# Shaping an antibody against a phage integrase domain

A loop tyrosine, flanked by a glutamine and a lysine, marks the site studied here. The target was the phage integrase N-terminal SAM-like domain-containing protein from Enterocloster clostridioformis, and the binder was an antibody Fv. All structures and outcomes were computed, and none came from an assay.

Target sequence: MTEEYINQFQSYLRNEEKAKATISKYLHDVKEMLVFIESMDLNKESLMEYRKHLSRQYKPQTVNGKLSAINAFLKFRDLLELPV

Starting binder: VH: DVQLQESGPSLVKPSQTLSLTCSVTGDSVSSGFWSWIRKFPGNRLEYMGYVSFSGSTAYNPSLKSRISITRDTSKNQYYLDLNSVTTEDTATYYCANYYFDYWGQGTLVTVSA VL: DIVLTQSPATLSVTPGNSVSLSCRASQSIDERLHWYQQKSHESPRLLIKAADELESGIPSRFSGSGSGTDFTLSINSVETEDFGMYFCQQFYGNLYTFGGGTKLEIK

Modelled complex:
Amino acid sequence: MTEEYINQFQSYLRNEEKAKATISKYLHDVKEMLVFIESMDLNKESLMEYRKHLSRQYKPQTVNGKLSAINAFLKFRDLLELPV
Amino acid sequence: DVQLQESGPSLVKPSQTLSLTCSVTGDSVSSGFWSWIRKFPGNRLEYMGYVSFSGSTAYNPSLKSRISITRDTSKNQYYLDLNSVTTEDTATYYCANYYFDYWGQGTLVTVSA
Amino acid sequence: DIVLTQSPATLSVTPGNSVSLSCRASQSIDERLHWYQQKSHESPRLLIKAADELESGIPSRFSGSGSGTDFTLSINSVETEDFGMYFCQQFYGNLYTFGGGTKLEIK
Repeated sequence: MTEEYINQFQSYLRNEEKAKATISKYLHDVKEMLVFIESMDLNKESLMEYRKHLSRQYKPQTVNGKLSAINAFLKFRDLLELPV
Repeated sequence: DVQLQESGPSLVKPSQTLSLTCSVTGDSVSSGFWSWIRKFPGNRLEYMGYVSFSGSTAYNPSLKSRISITRDTSKNQYYLDLNSVTTEDTATYYCANYYFDYWGQGTLVTVSA
Repeated sequence: DIVLTQSPATLSVTPGNSVSLSCRASQSIDERLHWYQQKSHESPRLLIKAADELESGIPSRFSGSGSGTDFTLSINSVETEDFGMYFCQQFYGNLYTFGGGTKLEIK
């Protein structure tokens, strides 16, 4: 995942009118996921393993917060990949 | 019920390659992440690295290019190769899943002339 | 490479007293640090996850604090069963590292 994608995601979040603190948290949580899957494709299998990773490392409330960031990123990616 | 078991030589000469096998039952090495850890005399733990469900690996930088972790999904096994061993590599070697829910029994490997 | 430095290497304490064990990271790792106890002939036992979250089944005399680079495991009123090795472990990235450990022993 390139730094350009992260910058585009940040811009997407600004356009969604997220608060500055929320944007910072979402970028952090998405970067964390991208490090975890670094040499894998982002797909159903790698996302399932990442959800398991989070559940083993954190309490449920924290996991839910991190998943919100991941879901926002997946929505952003779907919008980028929509046909013209 | 997940079980992990290490196998391999208990004695390796300096400069040789230490090779160990972890046999997994009750779960598949084609899913999840699978780790090697070692415990030195004096009880210090070192996380050596993992191989993932996709075949990707990550290794402790202190082991640099000496380490290789591979898998064979058809045998449901994964492997440790540690090259150019010295007496400082004498340790008990464990296989474990990434979250440390399941550990092998450990195998002592002595590096000695 | 994220290095975890634990201090002291050995901590002698009389049962009933309280202690604090330190773990320092070479870079910020946010709250992504676990604490483990390891007694002789046993696999490590998770005590505290994510810096301050007490694991189910662990006595409340254990607590954790810290974030960024400085982390503390505290044991109030140490009991004889608490003697052994204590390790911190980071999960900031996908490659774990352990601290060098602190041996908690009877004074």

Residues are numbered sequentially along each chain, without an antibody numbering scheme. Each variant was compared with the parent sequence, meaning the best design up to that point. The starting binder had no reliably modelled position on the target.

## 1. Heavy-chain S56D

For the heavy-chain S56D variant, predicted binding to the target deteriorated. The substitution replaced a small hydroxyl side chain in CDR-H2 with a negative charge. Neither version docked convincingly, so contacts could not explain the result, and the parent sequence was kept.

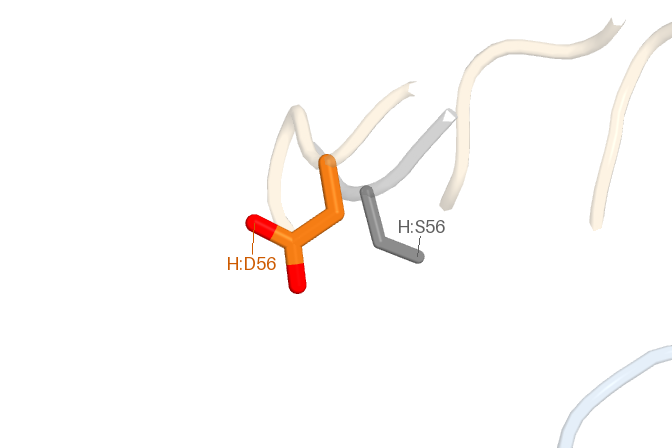
Heavy-chain S56D, with the old binder laid onto the new pose and no target residue near enough to draw; close-ups show old side chains in gray, new ones in orange and target residues in blue. Dashes in these pictures mark polar contacts in a single prediction; the text goes by what most predictions agree on, which may be fewer bonds.

## 2. Light-chain F91S

Light-chain F91S gave a worse predicted binder and was discarded. Serine removed an aromatic ring from CDR-L3, and with it nonpolar surface that might have been buried. With both poses uncertain, no particular contact could be blamed.

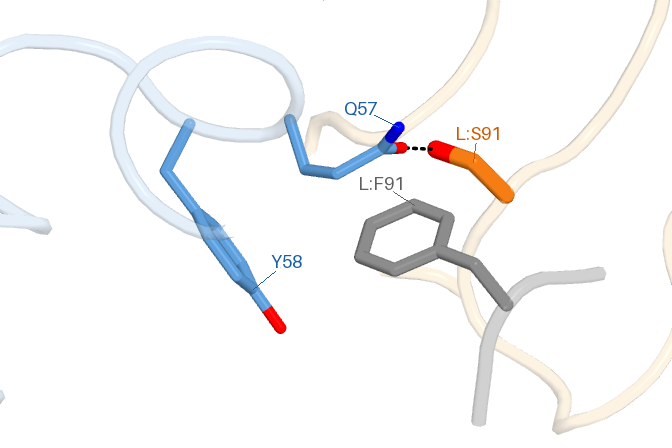
Light-chain F91S, with target Q57 and Y58.

## 3. Light-chain Y96E

The light-chain Y96E variant was predicted to bind the target worse. It exchanged another CDR-L3 ring for a carboxylate, which is costly to bury without a partner. The pose remained unresolved, leaving the cause unknown, and tyrosine stayed.

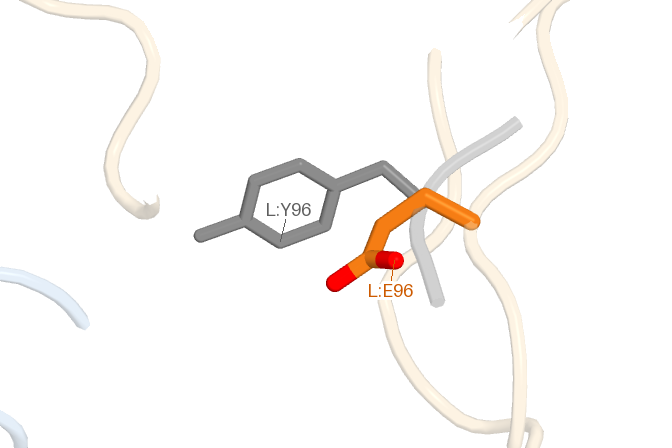
Light-chain Y96E, with the old binder laid onto the new pose and no target residue within drawing range.

## 4. Light-chain E53A + F91Q

After light-chain E53A + F91Q, the binder was expected to hold the target more loosely than the parent sequence did. CDR-L2 lost a negative charge, and a CDR-L3 ring became a polar amide. No dependable pose emerged, and the two effects could not be separated. Neither substitution was kept.

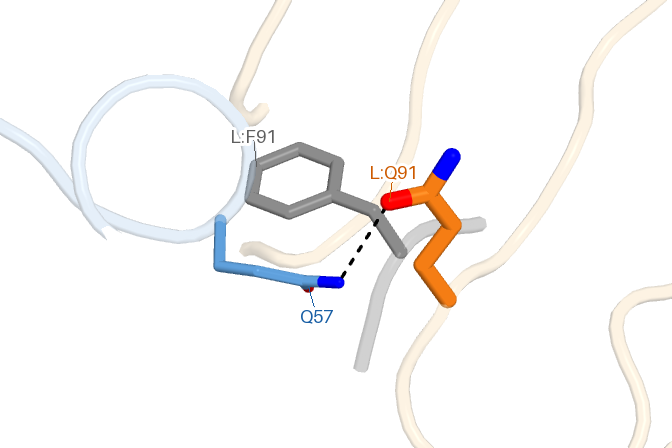
Light-chain F91Q, with target Q57.

## 5. Heavy-chain F33L

With heavy-chain F33L, the binder was predicted to bind far better. A credible pose appeared, in which this CDR-H1 leucine lay against target F36 and E49, both in helices. Leucine kept the nonpolar character of phenylalanine in a smaller, more flexible form, which may have let the surfaces fit together. This variant became the parent sequence.

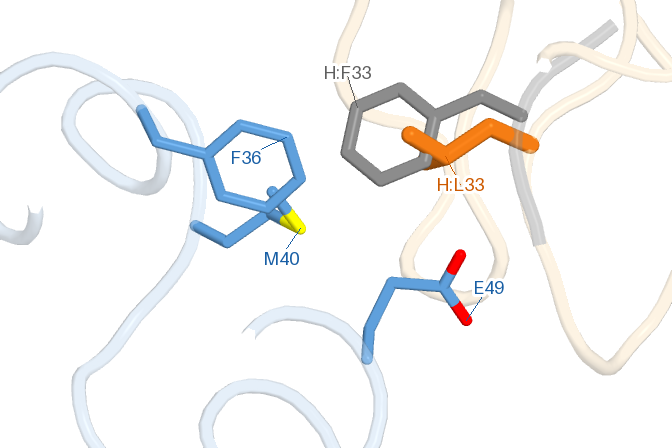
Heavy-chain F33L, with target F36, M40 and E49.

## 6. Heavy-chain T57H

Heavy-chain T57H was predicted to improve binding and was carried forward. In CDR-H2, threonine and histidine alike only grazed target S39, so the local contact did not explain the gain. Elsewhere, heavy-chain L33 now reached target M40, and light-chain N94 met target F36. The histidine may have acted indirectly, by shifting how the binder sat on these nonpolar residues.

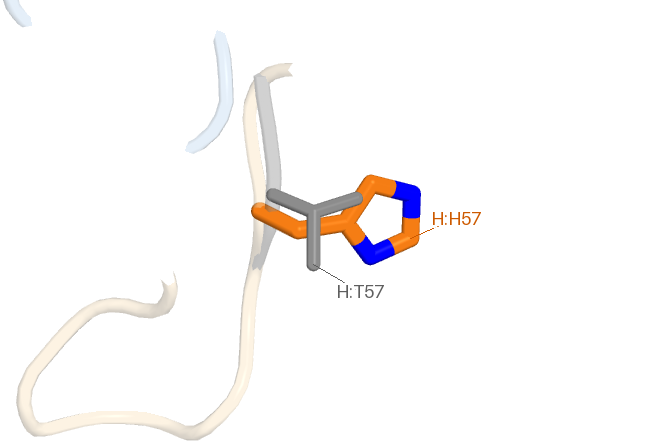
Heavy-chain T57H, with no target residue close enough to appear.

## 7. Heavy-chain L33T

For the heavy-chain L33T variant, predicted binding deteriorated sharply. Leucine had rested on target M40 and E49, whereas with threonine the complex lost its defined pose. Threonine is shorter, partly polar and branched next to the backbone, so it probably could not cover the same surface. Leucine was retained.

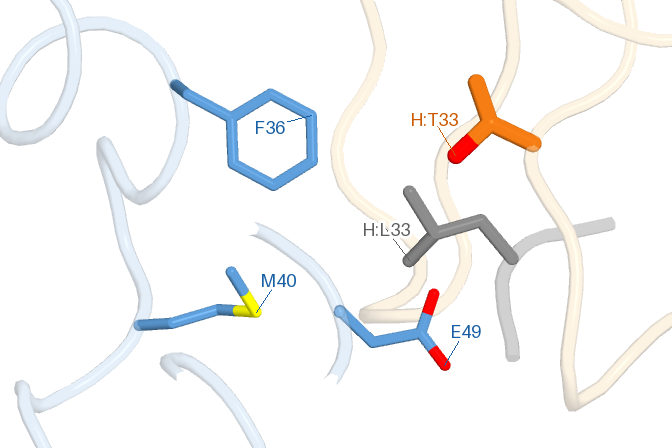
Heavy-chain L33T, with target F36, M40 and E49.

## 8. Heavy-chain Y50Q

Heavy-chain Y50Q produced a far worse binder in the prediction and was dropped. The CDR-H2 tyrosine had made only glancing contact with target F36, S39 and M40, yet glutamine left no trustworthy pose. Such light contact hardly accounted for the loss. The ring may also have supported the neighbouring binder loops.

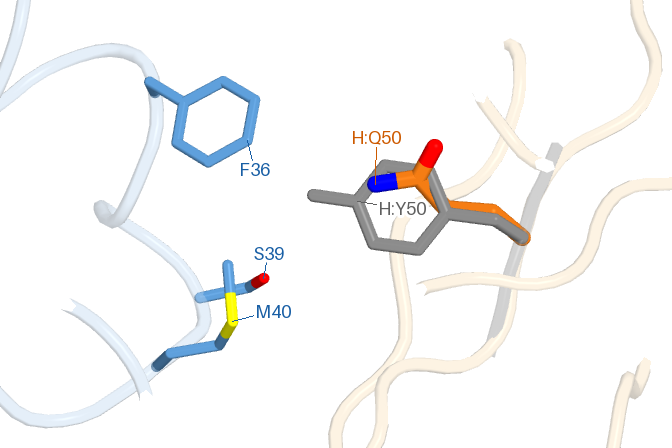
Heavy-chain Y50Q, with the variant laid onto the earlier design's pose beside target F36, S39 and M40.

## 9. Light-chain R32V + Y92K

The light-chain R32V + Y92K variant was predicted to bind the target better and became the parent sequence. In CDR-L1, arginine had formed a salt bridge with target E32 and had both hydrogen-bonded to and leaned on target Y58, but it also lay near the like charge of target K66. Valine kept only the packing on Y58. Position 92, in CDR-L3, had no lasting target contact as either residue.

The surrounding interface also changed. Heavy-chain Y99 gained a backbone hydrogen bond to target R56, while light-chain K49 settled against R56 and hydrogen-bonded to the backbone of target S55. Heavy-chain Y99 lost its hydrogen bond to the target H53 backbone and its packing on target Q57, and light-chain Y96 lost a hydrogen bond to Q57. This comparison alone could not divide the credit between the substitutions.

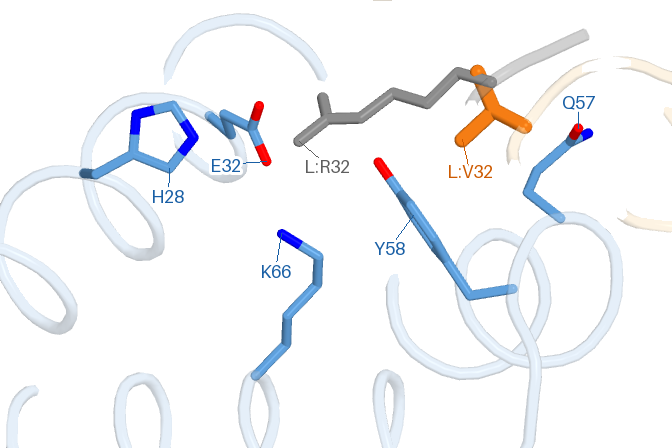
Light-chain R32V, with target H28, E32, Q57, Y58 and K66.

## 10. Heavy-chain L33I

After heavy-chain L33I, the modelled binder held the target more loosely than the parent sequence did. Leucine had touched target M40, while isoleucine touched target E49 instead. The two are equal in size and both nonpolar, so shape was the likely cause: branching next to the backbone, as in threonine, seemed to suit this spot poorly. Leucine stayed.

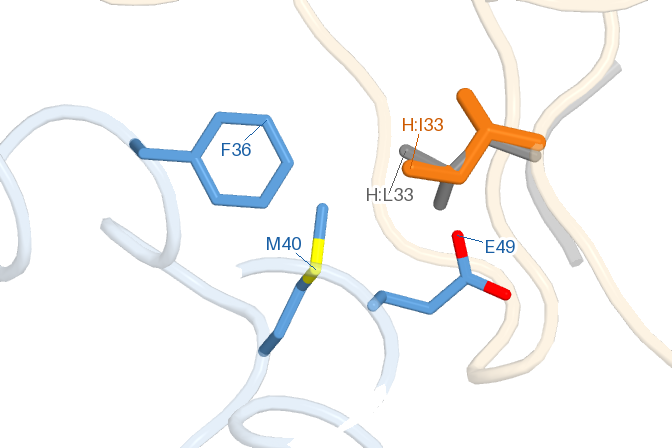
Heavy-chain L33I, with target F36, M40 and E49.

## 11. Heavy-chain H57K + light-chain K49M

With heavy-chain H57K + light-chain K49M, the binder was expected to bind worse. The heavy-chain lysine merely brushed target S39, as histidine had. In the light-chain framework, methionine preserved the packing on target R56 but lacked the amino group that had hydrogen-bonded to the backbone of target S55 and Y58. Heavy-chain Y99 gained packing on target E49. The missing hydrogen bonds were a plausible cause, although neither substitution was tested alone. Both were set aside.

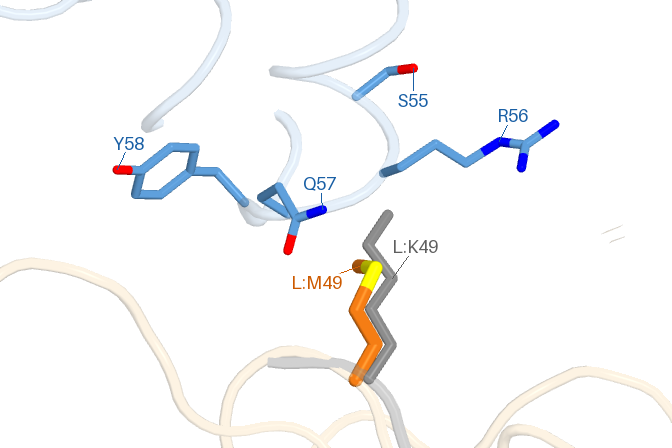
Light-chain K49M, with target S55, R56, Q57 and Y58.

## 12. Light-chain V32Q

Light-chain V32Q was predicted to compromise binding severely. Glutamine gave up the packing on target Y58 for a hydrogen bond to target E32. Heavy-chain L33 gained contact with target F36, but heavy-chain Y99 lost its backbone bond to target R56, and light-chain K49 lost its hold on target S55 and R56. The longer, polar side chain may have drawn the binder out of a better arrangement, and valine was kept.

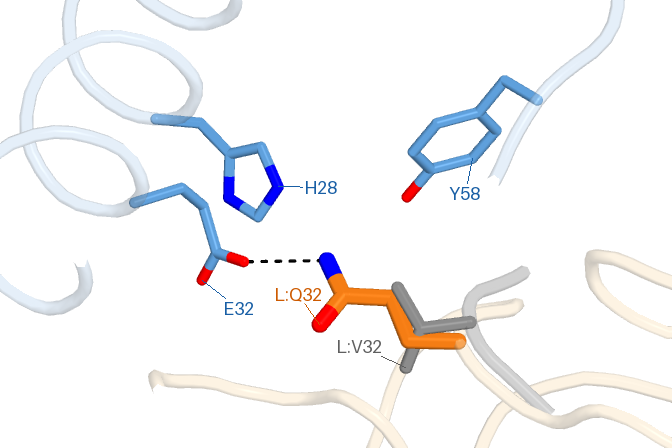
Light-chain V32Q, with the old binder laid onto the new pose, and target H28, E32 and Y58.

## 13. Heavy-chain S54F

For the heavy-chain S54F variant, computed binding weakened. The CDR-H2 serine had no consistent target contact, whereas phenylalanine lay on target M40. Heavy-chain Y99 gained packing on target E49, and light-chain K49 and Y96 gained contacts with target Q57, but heavy-chain F53 came away from target S46. The new ring may have crowded its neighbour, though the contacts did not clearly explain the net loss. Serine was retained.

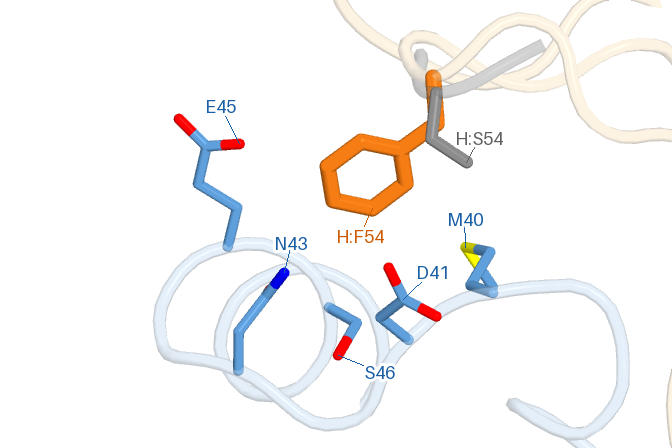
Heavy-chain S54F, with target M40, D41, N43, E45 and S46.

## 14. Light-chain V32W

Light-chain V32W made a far worse predicted binder and was not adopted. Valine had sat against target Y58, but with tryptophan no reliable pose remained. The large indole was probably too bulky, suggesting that nonpolar character alone was insufficient here.

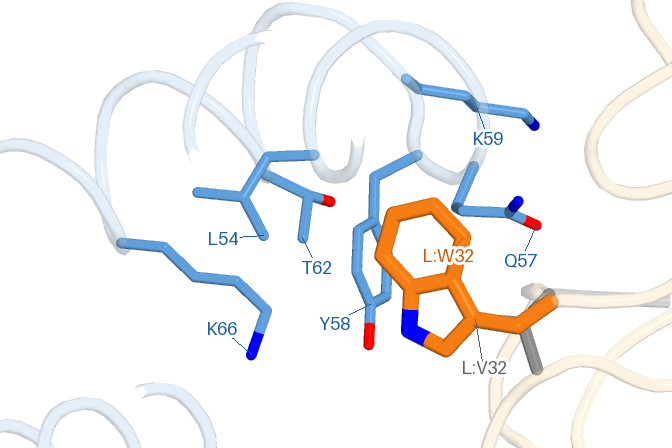
Light-chain V32W, with the variant laid onto the earlier design's pose beside target L54, Q57, Y58, K59, T62 and K66.

## 15. Light-chain V32R

The light-chain V32R variant was predicted to bind the target far worse, so valine remained. In place of valine's packing on target Y58, arginine hydrogen-bonded to target H28 and Y58 and formed a salt bridge with target E32, again close to target K66. Heavy-chain L33 gained target F36, but the same contacts with target S55 and R56 vanished as with glutamine.

Because light-chain K92 was still present, this reversal isolated position 32 and supported valine as a source of the gain in variant 9. Repulsion from target K66 could not be the general explanation, since neutral glutamine also fared badly. A compact side chain seemed to be the requirement.

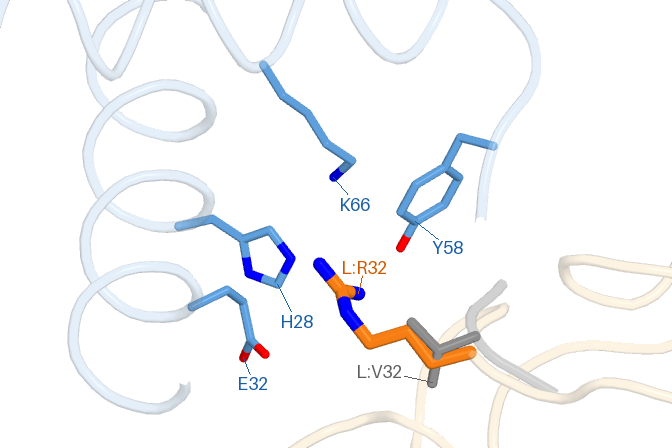
Light-chain V32R, with target H28, E32, Y58 and K66.

## The resulting design

The best design was variant 9, carrying heavy-chain F33L + T57H and light-chain R32V + Y92K. It was predicted to bind far better than the starting binder, with moderate confidence in the modelled interface.

Final binder: VH: DVQLQESGPSLVKPSQTLSLTCSVTGDSVSSGLWSWIRKFPGNRLEYMGYVSFSGSHAYNPSLKSRISITRDTSKNQYYLDLNSVTTEDTATYYCANYYFDYWGQGTLVTVSA VL: DIVLTQSPATLSVTPGNSVSLSCRASQSIDEVLHWYQQKSHESPRLLIKAADELESGIPSRFSGSGSGTDFTLSINSVETEDFGMYFCQQFKGNLYTFGGGTKLEIK

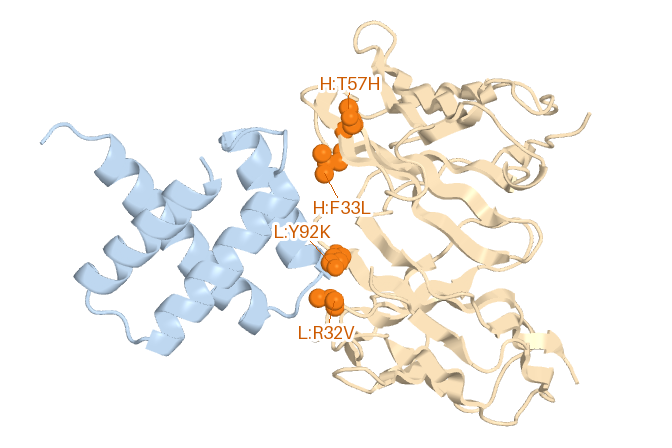
The whole final complex, with the target in pale blue, the binder in pale orange and side chains that differ from the start as orange spheres.

## What this target wants from a binder

The predictions favored well-fitted nonpolar side chains at two places: leucine at heavy-chain 33 against target M40, and valine at light-chain 32 against target Y58. They also favored tyrosine at heavy-chain 50 and histidine over threonine at heavy-chain 57, although both made little direct contact. The value of light-chain K92 remained unknown.

Aromatic residues covered much of the remaining modelled site. Heavy-chain F53 lay on target M40, E45, S46 and E49, heavy-chain Y98 on target F36, and light-chain F91 on target H53, Q57 and Y58. Heavy-chain Y99 combined packing along target K52, H53 and R56 with hydrogen bonds to E49 and R56.

Polar partners completed the model. Heavy-chain D101 and light-chain D52 formed salt bridges with target R56 and K59, respectively. Light-chain H34 hydrogen-bonded to target Q57, and light-chain K49 to the target backbone. Most of these aromatic and polar positions were never varied alone, so their roles rested mainly on the modelled structure.

The predictions argued against phenylalanine, threonine or isoleucine at heavy-chain 33, long or bulky residues at light-chain 32, and phenylalanine at heavy-chain 54. Above all, they favored preserving the fit around target M40 and the stretch from S55 to Y58 over reaching for extra polar contacts with target E32.